The starting design is a nanobody of 122 residues, modelled against the methylated-DNA--[protein]-cysteine S-methyltransferase of a Magnetococcales bacterium. All the structures here, and every change in binding, come from prediction and not from measurement.

Starting design: QVQLQESGGGSVQAGGSLTLSCAASGYDFRLQVMGWFRQAPGKENEGVAAITGIGSSTTYADSVKGRFTISRDNAKDTVYLRMNSLKPEDTAIYYCASARIGTLSTEEYDYWGQGTQVTVSS

Target: MPEKAEHTVSCISIFATPLGNLWAGFSDRALVTLSFKPSPPSSVSTKSSHPLEQPLRLWLEDYFFKRFHPPTLPLAPCGTPFQHRVWSEVAKINAGNHQTYGQLATQLGTAPRAVGQAMAANPVLLLIPCHRIIATNHKIGGYSGGEGTNTKRWLLHWEGAELP

Computed backbone of the complex, before any changes:
Amino acid sequence: MPEKAEHTVSCISIFATPLGNLWAGFSDRALVTLSFKPSPPSSVSTKSSHPLEQPLRLWLEDYFFKRFHPPTLPLAPCGTPFQHRVWSEVAKINAGNHQTYGQLATQLGTAPRAVGQAMAANPVLLLIPCHRIIATNHKIGGYSGGEGTNTKRWLLHWEGAELP
Amino acid sequence: QVQLQESGGGSVQAGGSLTLSCAASGYDFRLQVMGWFRQAPGKENEGVAAITGIGSSTTYADSVKGRFTISRDNAKDTVYLRMNSLKPEDTAIYYCASARIGTLSTEEYDYWGQGTQVTVSS
């Protein structure tokens, strides 16, 4: 059988947060998806507890009490090798900081549009902090979670980021 | 000091309606997930409904889905539970609760009200 257990969602949990409900999709050993949009219909159970529910809950509690730190649980986002390179660089940006699409594109030897597409494909919101990548000229840029740019602006303000 | 105060309980015939209110004070209400829980005689406390803060997304227990509606008024720091099509099985003490991150599990809520009795007669 092909190896797919790392990225196969077997359990879905819902977390009510100040910004709305977050749907978390877990494989046996990792967080695969985290989104403000409901998970697609699936044969997986939403009633099952998962060992990573508690670490994720604690991380979310810390985040929404302004106790910022890196993820405390394994992540297994599904994506292309390029998307993984983008997400890995984004993960280095701490709360309160940001970079532009152009800065990140230069670091990765690519174009800002390609970086933007990788941000739109981010399957694990918040823990892969794509909201910390902004446009130039005092603009926030797009965001694929929650209420779009309103959610992104809120997250940056919450983190204490100095915005243009 | 955080305080949650329920009101609106009472007795009603099966098929009837009630609306519970919970007034909150002592914290930034808009950042709180608010929940309603209930405890029937001799039973464990169970989650009924939850509503998120700014986003106002809702979650319901299967037993009340389609009959109960949770809502909030952030200008009045108040959360509501509108209960329609009431059944004798809905008889319980109803509690308002709040947390920063919540589900329908009692263990995740930090602050609790005193409760208000709802009695549904057949």
């Amino acid at each position: 059988m092909p190896e797919k257990a790392e990225h196969t969602v077997s359990c879905i949990s819902i977390f009510a947060t100040p910004l709305g409900n977050l749907w978390a999709g877990f494989s046996d050993r990792a967080l695969v998806t985290l989104s403000f949009k409901p998970s697609p219909p699936s044969s997986v159970s939403t009633k099952s507890s998962h060992p990573l529910e508690q670490p994720l809950r604690l991380w979310l509690e810390d985040y929404f009490f302004k106790r910022f730190h890196p993820p405390t649980l394994p992540l297994a986002p599904c994506g292309t090798p390029f998307q993984h390179r983008v997400w890995s660089e984004v993960a280095k940006i701490n709360a309160g900081n940001h970079q532009t699409y152009g800065q990140l594109a230069t670091q990765l030897g690519t174009a800002p549009r390609a970086v933007g597409q990788a941000m739109a494909a981010n399957p694990v919101l918040l823990l892969i902090p794509c909201h910390r990548i902004i446009a130039t000229n005092h603009k926030i840029g797009g965001y694929s979670g929650g209420e779009g740019t309103n959610t992104k602006r809120w997250l940056l303000h919450w983190e204490g980021a100095e915005l243009p | 000091q955080v305080q949650l105060q329920e009101s609106g309980g009472g007795s009603v015939q099966a098929g009837g309606s009630l609306t519970l209110s919970c007034a909150a004070s002592g914290y930034d209400f808009r950042l709180q997930v608010m929940g309603w829980f209930r405890q029937a005689p001799g039973k464990e406390n169970e989650g009924v409904a939850a509503i998120t803060g700014i986003g106002s997304s809702t979650t319901y227990a299967d037993s009340v889905k389609g009959r109960f509606t949770i809502s909030r008024d952030n200008a009045k720091d108040t959360v509501y539970l509108r209960m329609n099509s009431l059944k004798p099985e809905d008889t319980a003490i109803y509690y308002c609760a709040s947390a920063r991150i919540g589900t329908l599990s009692t263990e995740e809520y930090d602050y609790w009200g005193q409760g208000t009795q709802v009695t549904v007669s057949s």

Residues are numbered sequentially along each chain, not by an antibody scheme. The nanobody sits over a stretch of the target that runs from a strand (Phe15, Ala16), through a loop (Thr17 to Gly20), into another strand (Asn21). Beside it lie helical residues, among them Arg57, Leu60, Glu61, Phe64, Phe65, Trp154 and Trp158.

All three binding loops take part. In CDR1, Leu31 rests on the two target tryptophans and Val33 on Ala16 and Thr17. In CDR2, Thr52 and Ile54 meet the target loop, while Ser57 and Thr59 reach Asn21. In CDR3, Arg100, Ile101 and Glu108 engage the helical surface, and Gly102 makes a backbone hydrogen bond with target Ala16.

Each trial edits the best design so far, called the reference, and is compared with it. The starting design is the first reference.

## Trial 1: I101Y

The edit I101Y puts tyrosine in CDR3, and predicted affinity is much lower. In the reference, Ile101 lies among target Phe15, Thr17, Arg57, Leu60 and Glu61, and its backbone hydrogen-bonds to Arg57. The variant cannot be placed on the target with confidence, so it has no dependable contacts to compare. A long, flat ring probably fits poorly where a compact, branched side chain sits between strand and helix. Ile101 stays.

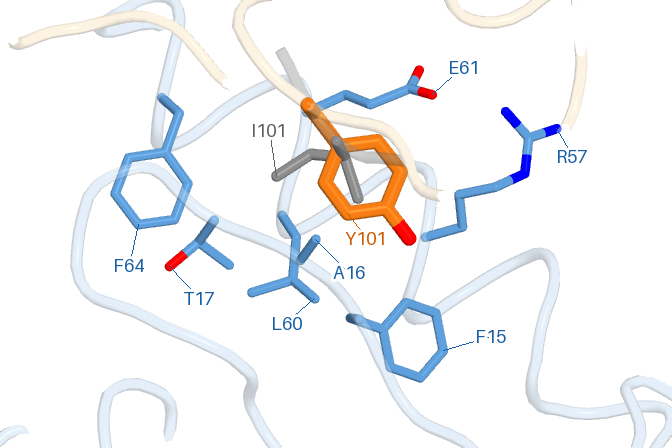
I101Y is shown with the old side chain in gray, the new one in orange, and target residues including Phe15, Arg57 and Leu60 in blue. These views use one predicted model apiece and draw its polar contacts as dashes; only those that persist from model to model count as bonds in the text.

## Trial 2: E108S

With E108S, also in CDR3, predicted affinity is higher. Glu108 lies against target Arg57 and forms a salt bridge with it, whereas serine only grazes that residue. Elsewhere, the backbone of binder Thr58 gains a hydrogen bond to target Asn21, and binder Thr103 settles on Phe15. The binder also loses the bond from its Ile101 backbone to Arg57, and its Asp110 comes near the like charge of target Glu61.

An exposed salt bridge is often worth little, because both charges give up water to form it. The smaller residue may let the whole nanobody seat better. E108S is carried forward.

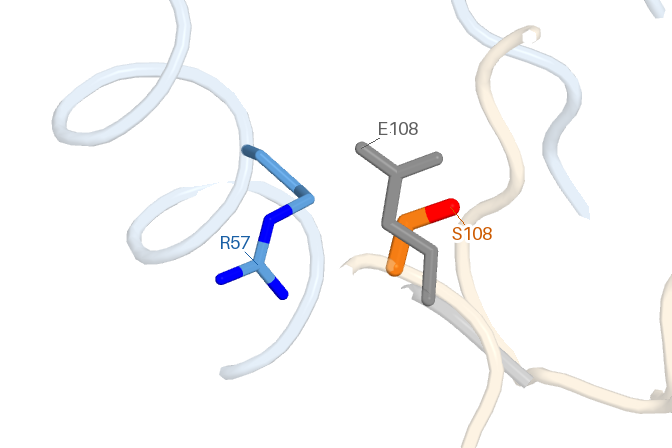
The edit E108S is shown beside target Arg57.

## Trial 3: T52L

Predicted affinity is much lower after T52L in CDR2. Thr52 fits against target Ala16, Thr17, Gly20 and Asn21, where the chain turns between its strands. With leucine, no reliable binding arrangement emerges. This surface consists largely of backbone and small side chains, and it likely offers no cavity for a larger hydrophobic group. The edit is dropped.

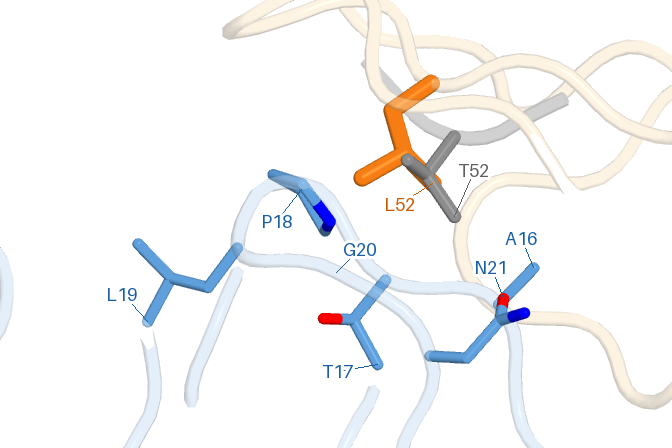
T52L is shown with the target segment from Ala16 to Asn21.

## Trial 4: G53L

G53L adds a side chain at the next CDR2 position, and predicted affinity is far lower. Gly53 makes only light contact with target Thr17 and Pro18, and the position of the leucine variant on the target is uncertain. Light contact need not mean spare room. Glycine allows close approach and backbone angles that other residues resist, and either property may matter here. The reference keeps Gly53.

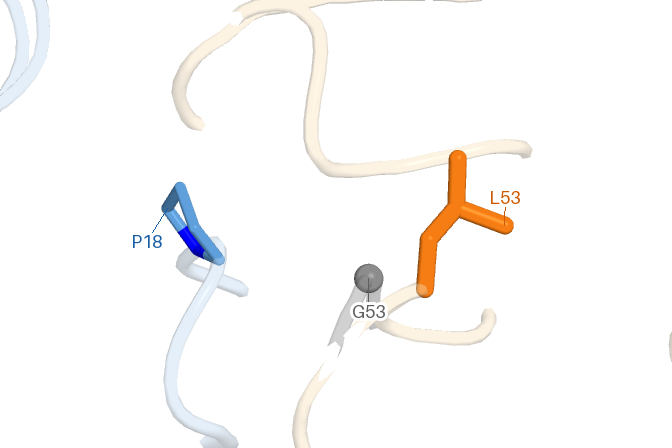
The G53L variant is laid onto the reference pose, next to target Pro18.

## Trial 5: T52S

The edit T52S removes a methyl group and gives higher predicted affinity. Where threonine touches target Ala16, Thr17, Gly20 and Asn21, serine rests on Gly20 alone. However, the neighbouring binder residue, Gly53, now forms a backbone-to-backbone hydrogen bond with target Thr17.

A reasonable inference is that less bulk at position 52 lets the two main chains draw together, which also fits the result with leucine. Ser52 joins Ser108 in the reference.

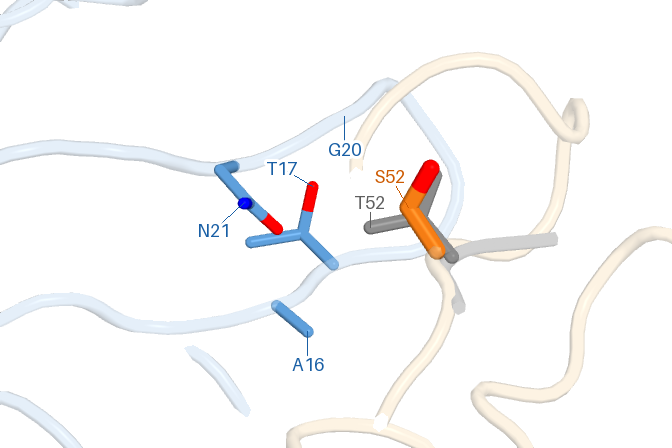
T52S is shown with target Ala16, Thr17, Gly20 and Asn21.

## Trial 6: L31F

When L31F brings an aromatic ring into CDR1, predicted affinity is much lower. In the current reference, Leu31 leans on target Trp158. Phenylalanine can pair well with tryptophan, but this variant yields no trustworthy model of the complex. The rigid ring presumably cannot take up the position that leucine occupies, even though both are hydrophobic. Leu31 is retained.

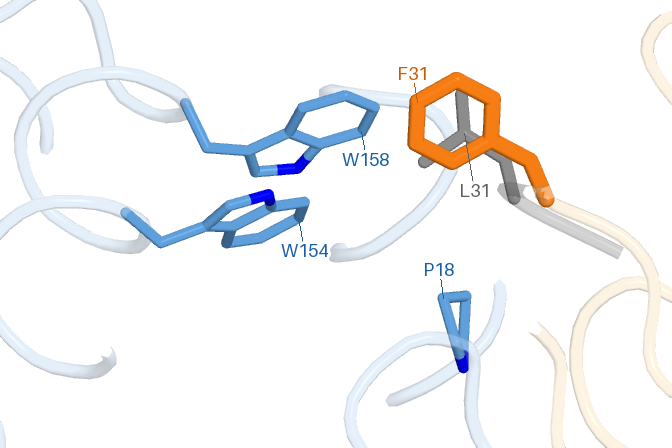
L31F is shown near target Pro18, Trp154 and Trp158.

## Trial 7: G102D

G102D places an acidic residue in CDR3, with far lower predicted affinity as the result. Gly102 hydrogen-bonds to target Ala16, main chain to main chain, and the aspartate variant has no well-defined placement. Although target Arg57 is nearby as a possible charge partner, pairing with a strand demands close approach. An added side chain may obstruct that approach or bury a charge. The reference is unchanged.

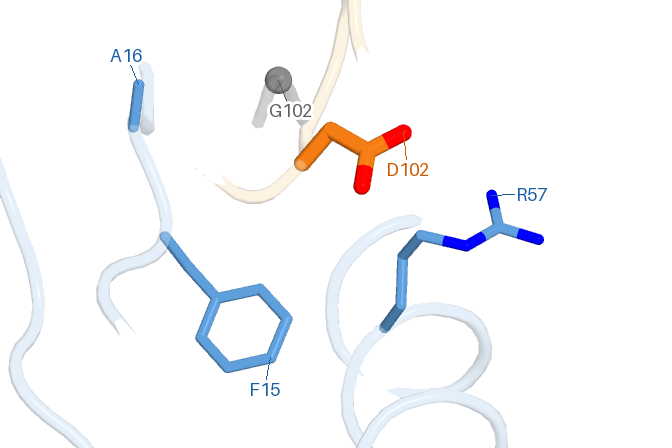
G102D is shown with target Phe15, Ala16 and Arg57.

## Trial 8: R100I

For R100I in CDR3, predicted affinity is lower. Arg100 lies against target Pro18, Phe64 and Phe65 and donates a hydrogen bond to the backbone of Phe64. Isoleucine keeps contact with the same residues but cannot make that bond. The comparison suggests that arginine does two jobs, covering a nonpolar patch with its long side chain and anchoring its polar end. Arg100 remains.

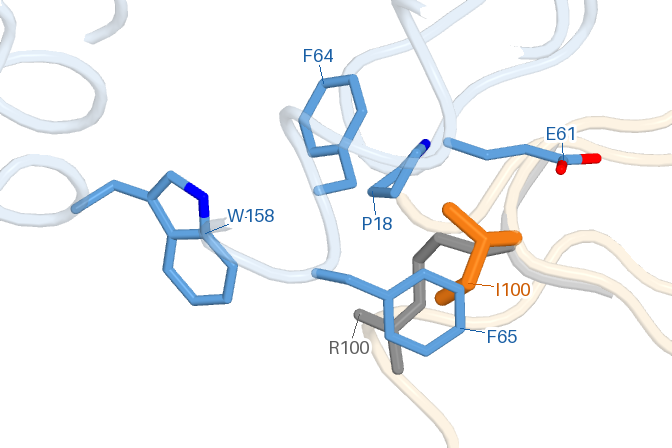
R100I is shown among target residues including Pro18, Phe64 and Phe65.

## Trial 9: L31I

L31I exchanges leucine for its isomer, and predicted affinity is much lower. Leu31 sits against target Trp158, while Ile31 only brushes Trp158 and Pro18. The two residues have the same volume, but isoleucine branches closer to the backbone and carries less bulk at its far end. Taken with the phenylalanine result, this points to a need for a particular shape at position 31. The edit is discarded.

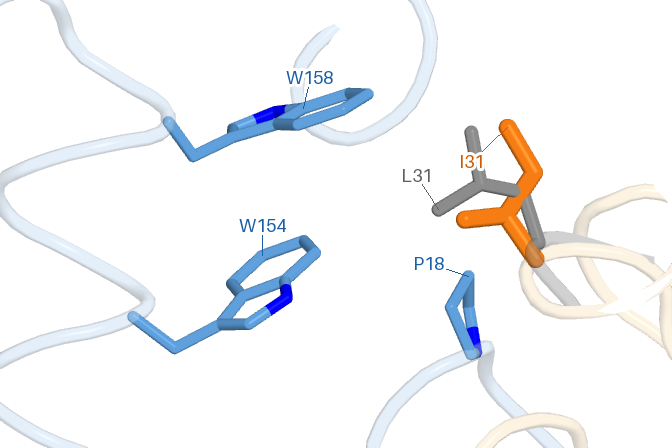
L31I is shown with target Pro18, Trp154 and Trp158.

## Trial 10: S108N

Predicted affinity is lower with S108N. Ser108 scarcely reaches target Arg57 and Glu61, whereas asparagine lies against Arg57 and hydrogen-bonds to it. These added contacts do not explain the loss. They do echo the glutamate of the starting design, which also engages Arg57 more closely than serine and also fares less well. Ser108 is kept.

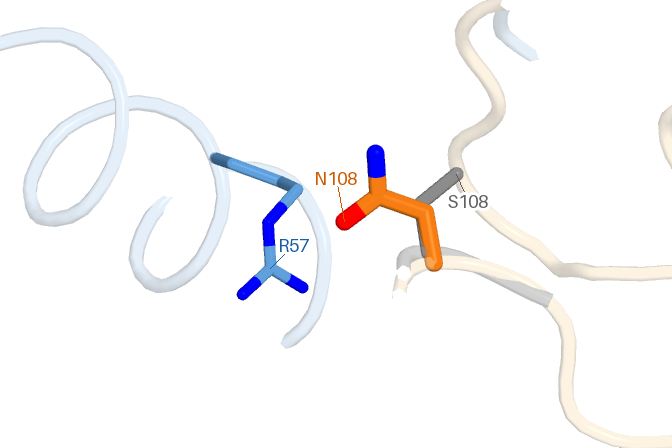
S108N is shown next to target Arg57.

## Trial 11: I101L

The edit I101L moves a side-chain branch in CDR3 and leaves predicted affinity far lower. In this reference, Ile101 is surrounded by target Phe15, Thr17, Arg57, Leu60, Glu61 and Phe64. The leucine variant finds no convincing position on the target. Since size and hydrophobicity hardly change, the likely cause is shape, either in the fit to this hollow or in the way branching near the backbone steadies CDR3. The reference keeps isoleucine.

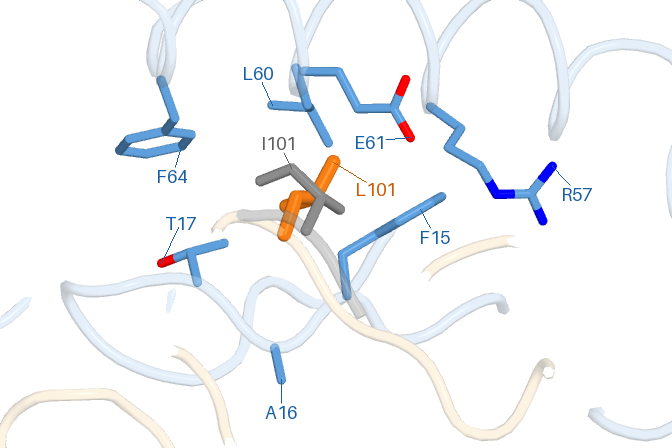
I101L is shown among target residues including Phe15, Thr17, Leu60 and Phe64.

## Trial 12: I101Y

I101Y is now made on the reference carrying Ser52 and Ser108, and predicted affinity is again much lower. Isoleucine bridges from target Phe15 and Thr17 to the helical surface around Leu60, while the tyrosine variant once more cannot be placed reliably. The effect of an edit can depend on its background, but the two serines appear to do nothing to accommodate a ring here. Ile101 stays.

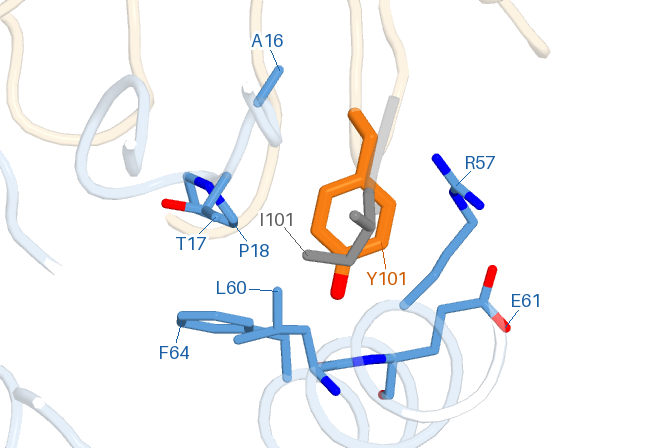
I101Y is shown with target residues including Thr17, Pro18, Glu61 and Phe64.

## Trial 13: R100Q

With R100Q, predicted affinity is much lower. Arg100 covers target Pro18, Phe64 and Phe65 and bonds to the Phe64 backbone, but the model with glutamine is too uncertain to assign contacts. Glutamine can donate hydrogen bonds, yet it is shorter than arginine and more polar than isoleucine. It may therefore provide neither the reach nor the nonpolar cover, which would explain why it costs more than R100I. The edit is not kept.

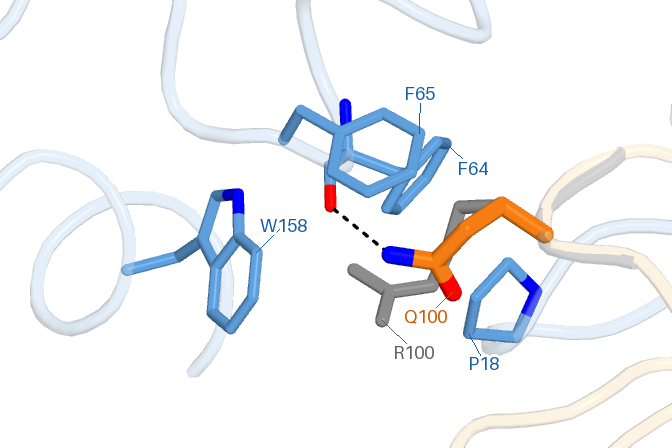
R100Q is shown with target Pro18, Phe64, Phe65 and Trp158.

## Trial 14: S108I

S108I makes this CDR3 position hydrophobic, and predicted affinity is far lower. Serine has only glancing contact with the charged target residues Arg57 and Glu61, and no dependable complex is predicted with isoleucine. A bulky nonpolar group may suit these surroundings poorly or disturb the CDR3 conformation. Of glutamate, asparagine, isoleucine and serine, the smallest does best, and it remains in the reference.

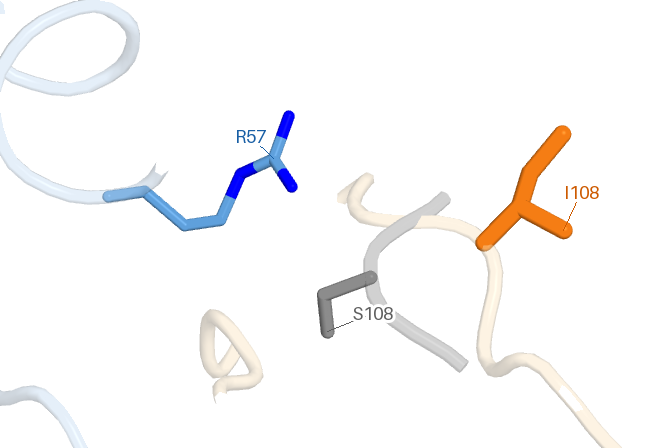
The S108I variant is laid onto the reference pose, beside target Arg57.

## Trial 15: I101M

After I101M, predicted affinity is much lower. The contacts of isoleucine with target Phe15, Leu60, Phe64 and their neighbours give way to an uncertain placement. Methionine is hydrophobic and often adapts to a cavity, but it is unbranched and loses more freedom when held still. Together with tyrosine and leucine, it suggests that this site selects the particular shape of isoleucine. The reference stands.

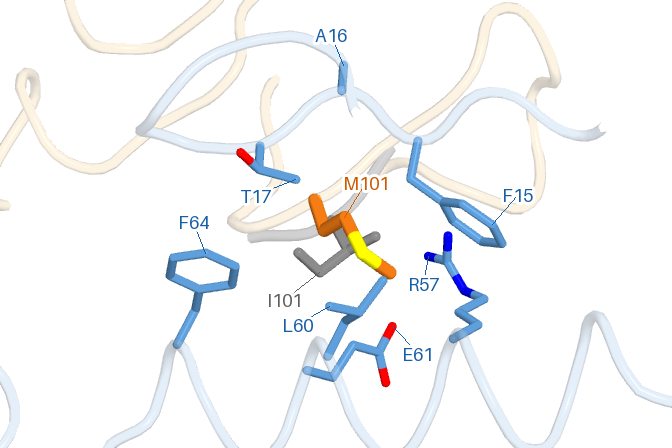
I101M is shown among target residues including Phe15, Arg57, Leu60 and Phe64.

## Trial 16: S52R

The edit S52R brings a long, charged side chain into CDR2, and predicted affinity is far lower. Ser52 lies against target Gly20, and the arginine variant has no credible docked arrangement. Target Glu147 is in the vicinity, but any attraction to it is probably outweighed by crowding against the target loop. Serine outperforms threonine here, while both large residues do badly. Ser52 is retained.

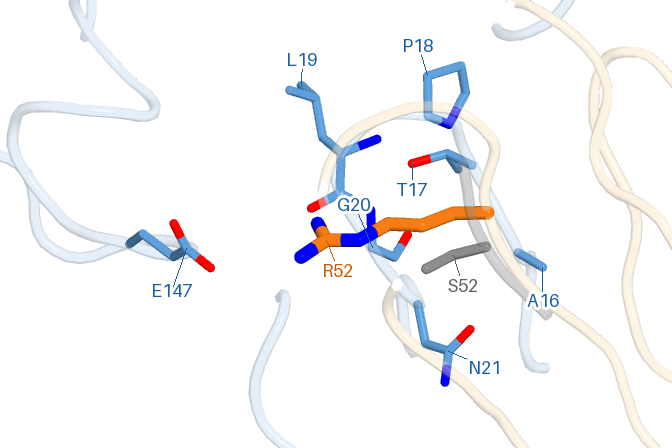
S52R is shown with target Ala16 to Asn21 and Glu147.

## Trial 17: V33A

V33A shortens a CDR1 side chain, and predicted affinity is higher. Val33 touches target Ala16 and Thr17, while alanine keeps only Ala16. In exchange, binder Leu31 gains contact with target Pro18, and binder Ser52 with target Ala16. As with T52S, trimming a residue that faces this protruding part of the target seems to let its neighbours settle closer. V33A is carried forward.

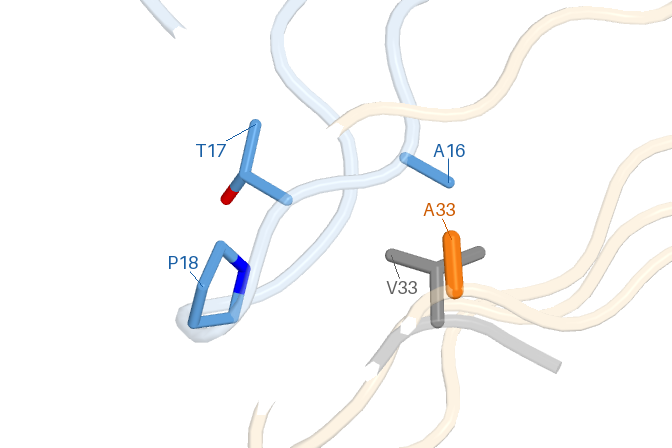
V33A is shown with target Ala16, Thr17 and Pro18.

## Trial 18: G53S

Predicted affinity is much lower with G53S. In the reference, the Gly53 backbone hydrogen-bonds to that of target Thr17, and the serine variant cannot be positioned with any certainty. Because a small polar side chain fares badly, as leucine does, the requirement is probably for glycine itself, whether for its backbone freedom or its lack of bulk. Gly53 stays.

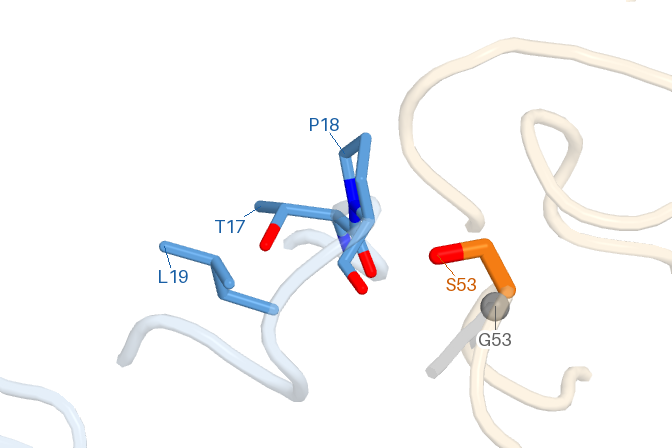
The G53S variant is laid onto the reference pose, with target Thr17, Pro18 and Leu19.

## The final design

The best design overall carries V33A, T52S and E108S. Its predicted affinity is much higher than that of the starting design, and its interface is modelled with confidence.

Final design: QVQLQESGGGSVQAGGSLTLSCAASGYDFRLQAMGWFRQAPGKENEGVAAISGIGSSTTYADSVKGRFTISRDNAKDTVYLRMNSLKPEDTAIYYCASARIGTLSTESYDYWGQGTQVTVSS

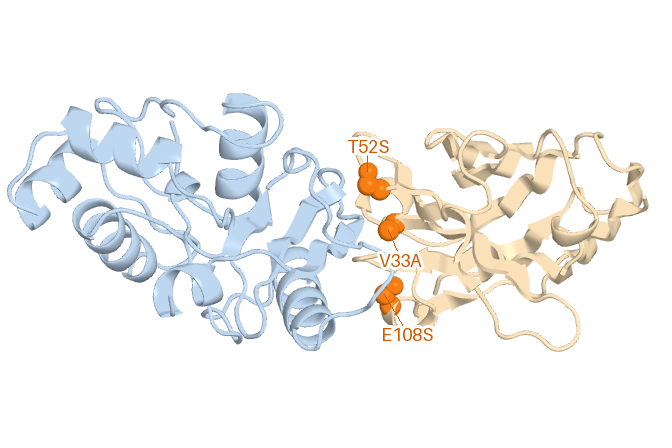
The whole final complex is shown with the target in pale blue, the binder in pale orange, and the side chains changed by V33A, T52S and E108S as orange spheres.

## What this target wants from a binder

The predictions favor a binder that brings its main chain close to the target segment from Ala16 to Asn21. Binder Gly102, Gly53 and Ile54 make backbone hydrogen bonds with target Ala16, Thr17 and Pro18 respectively, and binder Ser57, Thr58 and Thr59 bond to Asn21. This close fit goes with glycine at binder positions 53 and 102 and with small residues nearby, alanine at 33 and serine at 52.

Around that centre, the predictions favor larger binder side chains of specific shape. Ile101 fills the space between the target's strand and helix, Leu31 meets Pro18 and Trp158, and Arg100 covers Pro18, Phe64 and Phe65 while bonding to the Phe64 backbone. At binder position 108, a small polar serine is preferred to residues that bond with target Arg57.

The edits to avoid, by these predictions, are added bulk at positions 52, 53, 102 and 108, shorter substitutes for Arg100, and hydrophobic swaps at 31 and 101, even between leucine and isoleucine.